Side-chain replacements in a nanobody directed at HypA

The target was HypA from Gemmatimonadota, a nickel metallochaperone involved in hydrogenase maturation. The sequence used may represent one domain of the protein.

Target sequence: MHEMSLALEVCRIAKRHVSREQLEQIVEVGIEVGDQSGVEPDSLEFWLESMLTTPPFKQGRPVITRVRGDVLRVSYLEVDDGRPDD

Starting nanobody: DVQLVESGGGLVQPGGSLRLSCAASGRIPSNFLMGWFRQAPGKEREFIGAISQSGSRKYYALSEYGRFTISRDNSKNTLYLQMNSLRPEDTAVYYCAADPRLVTSRGSSEGYWGQGTLVTVSS

In silico complex, binder last:
């Protein structure tokens, strides 16, 4: 399944960028999906919503931005360490 | 009026580390993110990461594979970028920026930008 395999790769990229303890602190994953990428954004979002709330993740959600061209990239991770706002 | 001044750039060998600083003068609005971009010769400006005013929320671009860490010290009004395991392709001018929508844009005309600091990674 193309989008499921891509979602697994997104999760693997996230695991490389933050510590094991920080995986539960991921609240948002930004993804750019191009209109010529061959990727169905709604399908990718479906798999990521499931995977980013399943251990070792906890409370993550995907944010997909549609862009022009043959683009598929994980653009950012948002980590919330639980400290109160000023 | 807000001014951003980067420092800490220079020449470093592959595998080395650098820490960049961005000193802000003036008040940055509370809804602004502060972050880092870079621009290599012949390439478009690239987002590196951003951090909220409180420091509780951080945004990491994934092109660096976790080699870069963003932090801030609000007592000094200073943003930092720790760069580890540097590679020749990290050679670029690094820019500090402050903007409410920094993460979703390649830069904004409404934001504040520093003049940049050059990082050269050479074998």
């Amino acid at each position: 399944m193309h989008e499921m395999s891509l979602a697994l790769e997104v999760c693997r990229i996230a695991k490389r960028h933050v510590s094991r303890e920080q995986l539960e602190q991921i609240v948002e994953v930004g993804i750019e999906v191009g209109d010529q990428s061959g990727v169905e954004p709604d399908s990718l979002e479906f798999w990521l919503e499931s995977m980013l709330t399943t251990p070792p993740f906890k409370q993550g959600r995907p944010v997909i931005t549609r862009v022009r061209g043959d683009v598929l990239r994980v653009s950012y991770l948002e980590v919330d360490d639980g400290r109160p706002d000023d | 009026d807000v001014q951003l001044v980067e420092s800490g750039g220079g020449l470093v060998q592959p595998g080395g580390s650098l820490r960049l600083s961005c000193a802000a003068s003036g008040r940055i609005p509370s809804n602004f993110l502060m972050g880092w971009f870079r621009q290599a010769p012949g390439k478009e400006r690239e987002f590196i990461g951003a951090i909220s005013q409180s420091g509780s929320r951080k945004y990491y671009a994934l092109s660096e594979y976790g080699r870069f860490t963003i932090s801030r010290d609000n007592s000094k009004n200073t943003l930092y970028l720790q760069m580890n395991s540097l590679r020749p392709e990290d050679t670029a001018v690094y820019y500090c920026a402050a903007d409410p929508r920094l993460v979703t844009s390649r830069g904004s005309s409404e934001g504040y930008w520093g003049q940049g600091t050059l990082v050269t990674v050479s074998s």

The site comprised a helix around H17, a strand from V74 to D80, and an acidic tail ending at D86. All structures and binding effects described here were predicted by computation, and none was measured. Residues are numbered sequentially along each chain, without an antibody numbering scheme.

The starting nanobody lay along the target strand, using its second complementarity-determining loop (CDR2) and the adjoining framework. Binder S56, K58 and Y60 formed backbone-to-backbone hydrogen bonds with target D81, V79 and L77, respectively. Binder L62 and Y65 rested against target H17, while binder Y59 and V103 met target Y76. Each design was made from the best one so far, the incumbent, and compared with it.

With Q53→L + R57→W, the binder likely ranked below the incumbent. Both positions lay in CDR2, where Q53 had no steady target contact and R57 formed a salt bridge with target E78. The variant could not be placed reliably, so its contacts were unknown. Exchanging a positive charge for a bulky aromatic ring beside an acidic strand was a plausible cost, although the two replacements were not tested separately.

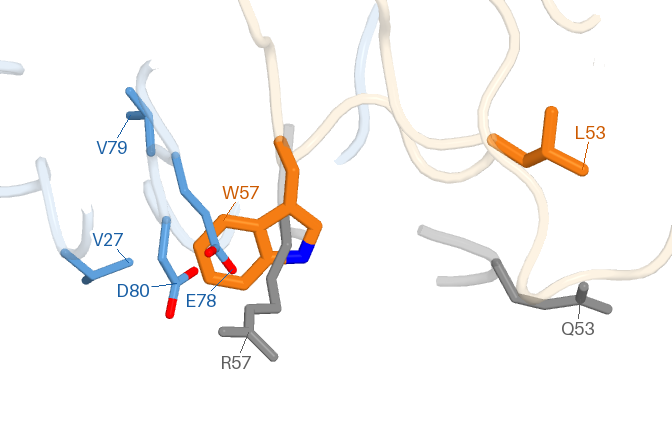
Binder R57→W + Q53→L near target V27, E78, V79 and D80, with old side chains in gray, new ones in orange and target residues in blue. Throughout, dashed lines are the polar contacts of just the one model drawn; some don't hold up in repeat predictions, and the text doesn't count them.

Predicted engagement of the target by the Q53→E + R57→H variant waned. No dependable pose emerged. Histidine is shorter than arginine and mostly uncharged at neutral pH, making it a doubtful partner for target E78, while glutamate added negative charge to a loop facing an acidic site. Either could have contributed, and the starting design remained the incumbent.

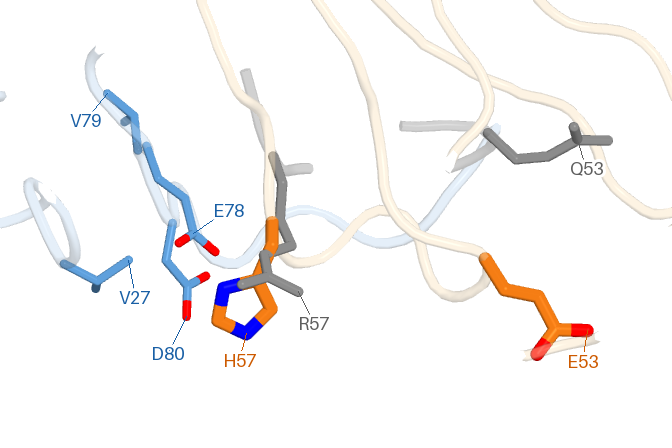
Binder R57→H + Q53→E with target V27, E78, V79 and D80.

The modelled grip of the R101→N + V103→G variant neither tightened nor loosened appreciably. In the binder's CDR3, position 101 made no steady contact before or after, and glycine at 103 gave up the valine's packing against target Y76. Elsewhere, binder R57 gained a salt bridge with target D80, and binder S54 lost its contact with target D85. The valine's contribution thus appeared modest or readily offset. Neither replacement was kept.

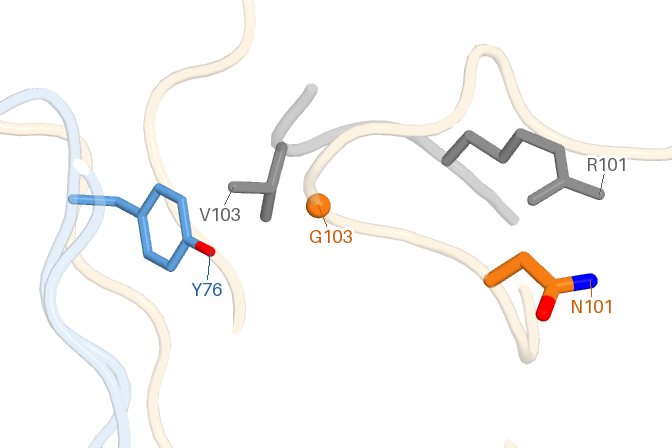
Binder V103→G + R101→N with target Y76.

R57→K + R106→V, when compared with the incumbent, produced tighter predicted binding. Where the arginine had formed a salt bridge with target E78, the lysine packed against target D80. Binder position 106, in CDR3, had no steady contact with either side chain. The E78 bridge was evidently dispensable, and lysine may have suited the acidic strand by preserving a positive charge there, but the contacts did not reveal which replacement brought the gain. Both were carried forward.

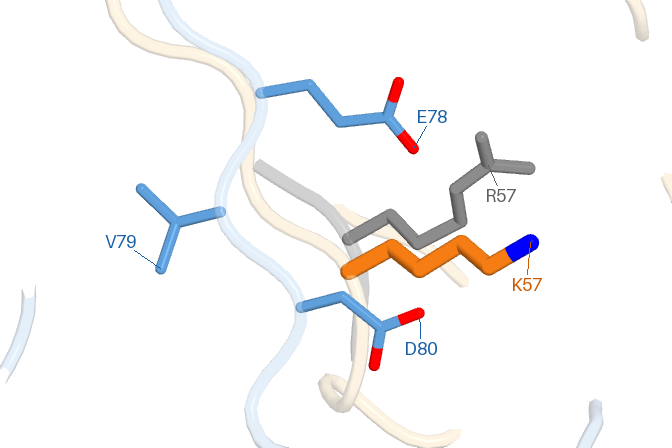
Binder R57→K beside target E78, V79 and D80.

S30→Y + G55→K left the nanobody a far weaker binder in the prediction. S30, in CDR1, had only grazed target D86, whereas G55, in CDR2, had made a backbone hydrogen bond to target R83. The variant had no trustworthy pose. Glycine permits turn conformations that other residues adopt with difficulty, so lysine may have strained the loop, though the added bulk of tyrosine could also have interfered. The pair was discarded.

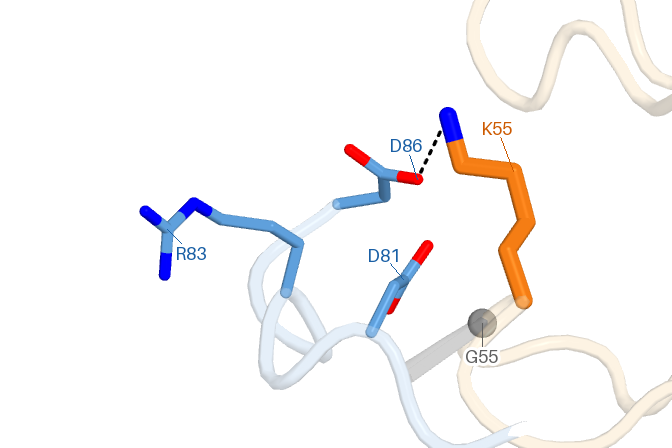
Binder G55→K near target D81, R83 and D86.

With S54→G + P100→E, the binder likely ranked above the incumbent. S54 had brushed target R83, P84 and D86. The glycine in its place formed a backbone hydrogen bond to target D85, and binder S56 gained one to the same residue. Position 100, in CDR3, remained without a steady contact. The freedom of glycine plausibly let CDR2 turn its backbone toward the aspartate, although an indirect effect of removing the proline could not be excluded. This design became the incumbent.

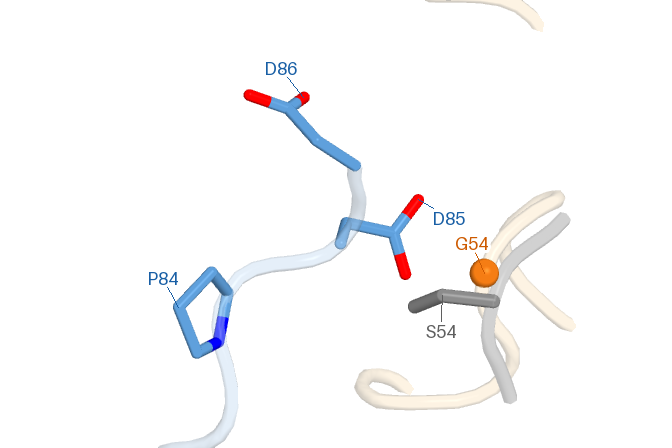
Binder S54→G beside target P84, D85 and D86.

Computed engagement of the target by the S56→D + V103→R variant fell sharply. Binder S56 had paired with the backbone of target D81, packed against R83 and D85, and hydrogen-bonded to D85 through both backbone and side chain. Binder V103 had lain against target Y76. The new contacts could not be established, but an aspartate at 56 would have put a negative charge where a hydroxyl had served D85. Arginine at 103 may have added its own penalty, and neither replacement was retained.

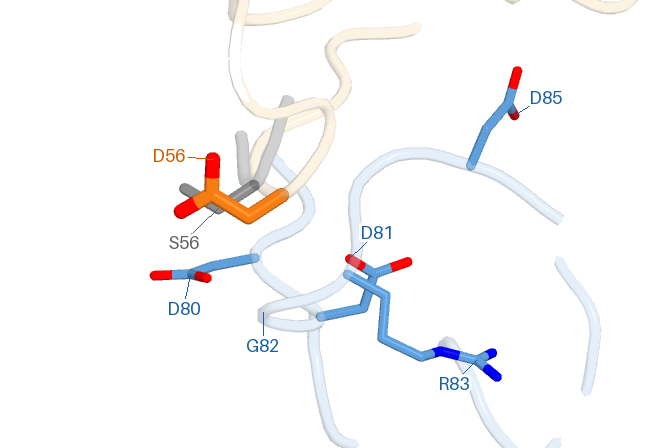
Binder S56→D with target D80, D81, G82, R83 and D85.

Q53→W + S108→G produced tighter predicted binding than the incumbent showed. The glutamine had made only glancing contact with target D85. The tryptophan packed against target D86, and its backbone hydrogen-bonded to D85, while binder position 108 in CDR3 had no steady contact in either form. The broad indole ring may have given the end of the tail a surface to rest on, though its effect was not isolated. Both replacements passed into the new incumbent.

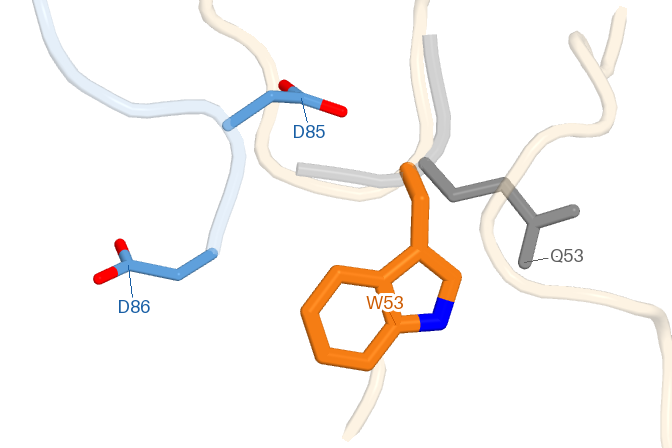
Binder Q53→W beside target D85 and D86.

S56→R + K58→S left a binder expected to be much weaker, and the incumbent stood. No reliable pose was found. Binder K58 had paired with target V79 through its backbone, which serine could in principle also do. At 56, however, a long arginine replaced the small hydroxyl-bearing side chain that had bonded to target D85. Its charge was complementary to the tail, so a lack of room seemed a more plausible explanation.

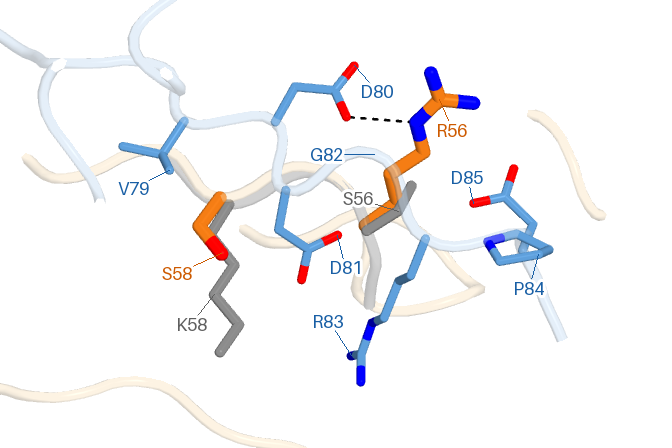
Binder S56→R + K58→S along target residues V79 to D85.

With S56→N + Y59→F, the binder likely ranked far below the incumbent. N56 kept the backbone pairing with target D81, packed against R83 and D85, and bonded to the backbone of R83. However, the serine's hydrogen bonds to D85 disappeared, as did those from binder S52, W53 and G54. F59, lacking the tyrosine hydroxyl, still touched target E78 but lost its hydrogen bond there and its packing against Y76. Two seemingly conservative replacements had together undone much of the polar network, which probably explained the large decline.

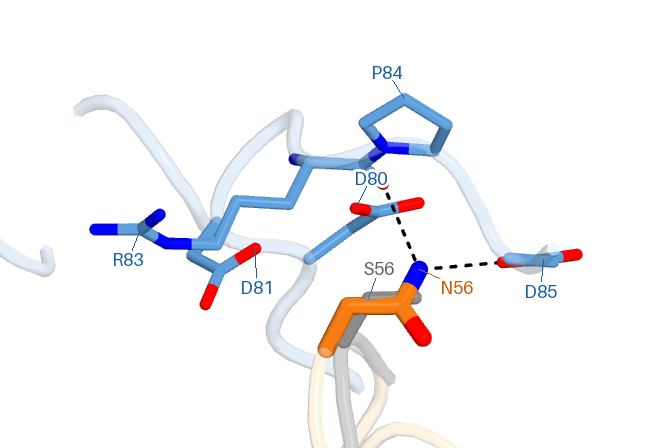
Binder S56→N with target D80, D81, R83, P84 and D85.

Predicted engagement of the target by the S56→D + K57→R variant waned greatly. In the incumbent, S56 bonded to target D81 and D85, and K57 lay against target D80; the variant's placement was uncertain. Arginine at 57 had been compatible with the starting pose, whereas aspartate at 56 had now accompanied a large loss with two different partners. That pattern pointed toward repulsion between binder D56 and target D85.

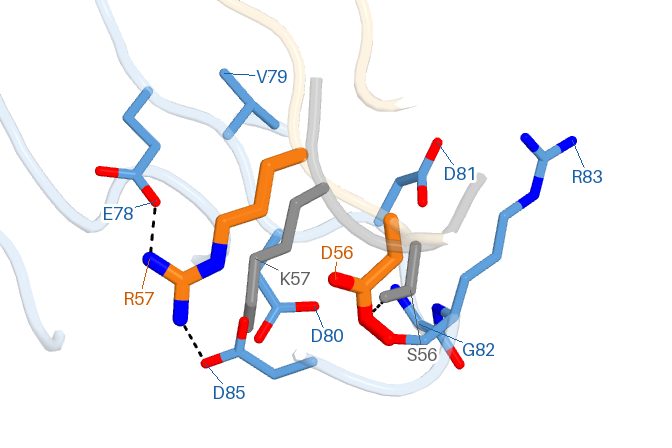
Binder S56→D + K57→R with target E78 to R83 and D85.

S52→N + S56→I, set against the incumbent, produced far looser modelled binding. Both CDR2 serines had hydrogen-bonded to target D85, and no credible arrangement was obtained without them. Isoleucine is branched and has no side-chain donor, while asparagine can donate but reaches farther than serine. The result suggested that the aspartate was best held by short donors at close range.

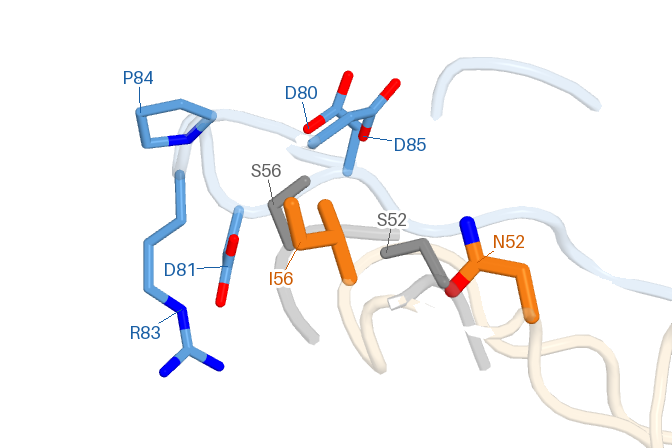
Binder S56→I + S52→N with target D80, D81, R83, P84 and D85.

S52→E + G54→E left the nanobody a far weaker predicted binder. The side chain of S52 and the backbone of G54 had both bonded to target D85, and the variant yielded no convincing pose of its own. The glutamates would have brought bulk and negative charge close to target D85 and D86 while removing the flexibility of glycine. Any of these effects could have disrupted the fit.

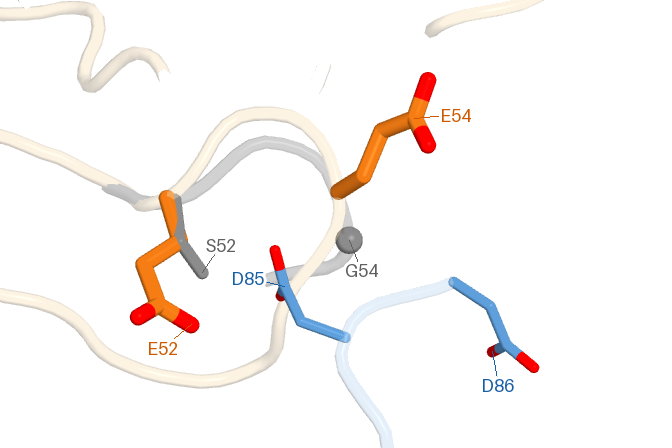
Binder G54→E + S52→E, laid onto the incumbent's pose, beside target D85 and D86.

With S52→M + Y59→I, the binder likely ranked far below the incumbent. The pose shifted, M52 made no steady contact in place of the serine's bond to target D85, and the backbones of binder W53, G54 and G55 all lost their bonds to that aspartate. I59 still packed against target Y76 and E78 but could not supply the tyrosine's hydrogen bond to E78. Nonpolar packing along the strand apparently did not compensate for the lost polar contacts.

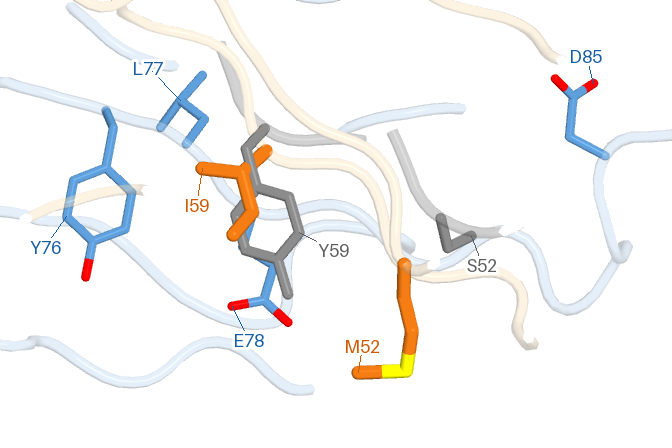
Binder Y59→I + S52→M with target Y76, L77, E78 and D85.

Computed engagement of the target by the S30→M + S52→F variant dropped steeply. Binder S30 had only skimmed target D85, whereas S52 had hydrogen-bonded to it. With no secure pose, the cause could only be inferred, but a phenyl ring at 52 would have removed a donor and probably crowded the space occupied by the aspartate.

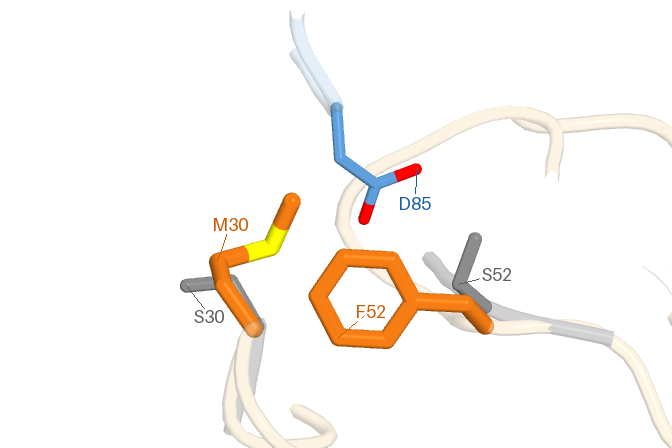
Binder S52→F + S30→M, superimposed on the incumbent's pose, with target D85.

The predicted grip of the G54→T + S56→Q variant loosened greatly. Both original residues had hydrogen-bonded to target D85, and the variant could not be positioned with confidence. Branched threonine may have restricted the turn at 54, while glutamine, though polar, was probably too long to reproduce the serine's geometry at 56. The incumbent was retained.

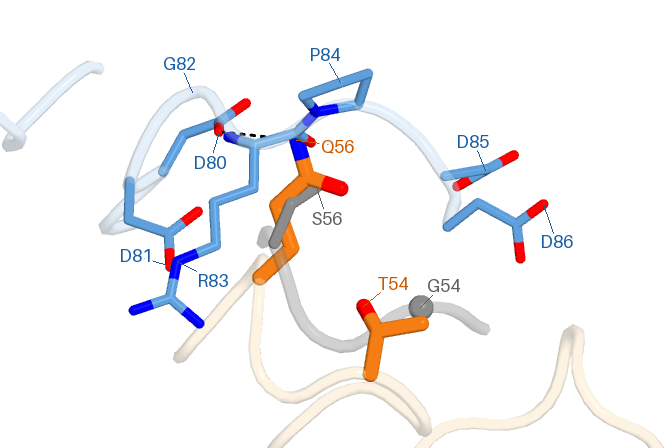
Binder S56→Q + G54→T along target residues D80 to D86.

The best design overall carried Q53→W + S54→G + R57→K + P100→E + R106→V + S108→G. It was predicted to bind far better than the starting nanobody, and its interface was modelled with moderate confidence.

Final nanobody: DVQLVESGGGLVQPGGSLRLSCAASGRIPSNFLMGWFRQAPGKEREFIGAISWGGSKKYYALSEYGRFTISRDNSKNTLYLQMNSLRPEDTAVYYCAADERLVTSVGGSEGYWGQGTLVTVSS

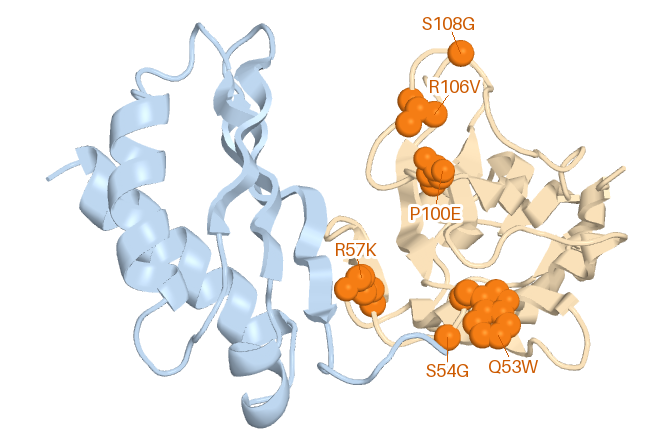
The whole final complex, with the target in pale blue, the binder in pale orange and the side chains that differ from the start as orange spheres.

The predictions favored a binder that paired with the target strand and closed CDR2 around target D85. The aspartate was held by the small hydroxyl side chains of binder S52 and S56 and by the backbone from W53 to S56, with glycines at 54 and 55 and the tryptophan ring against target D86. Along the strand, the favored arrangement combined backbone pairing through binder S56, K58, Y60 and L62 with a lysine at 57 beside target D80 and a tyrosine at 59 that both packed and hydrogen-bonded at target E78. Binder L62 and Y65 covered target H17 but were never varied. In CDR3, the packing of V103 appeared dispensable in the starting design, and the retained replacements made no steady contact.

The predictions disfavored every design that enlarged binder position 52 or 56, whether with a charged, polar or nonpolar side chain. Designs that gave up glycine at 54 or 55, the positive charge at 57 or the hydroxyl at 59 also fared worse. Because replacements came in pairs, these individual preferences remained inferences, and the best supported was to keep bulk and negative charge out of the serine-lined turn around target D85.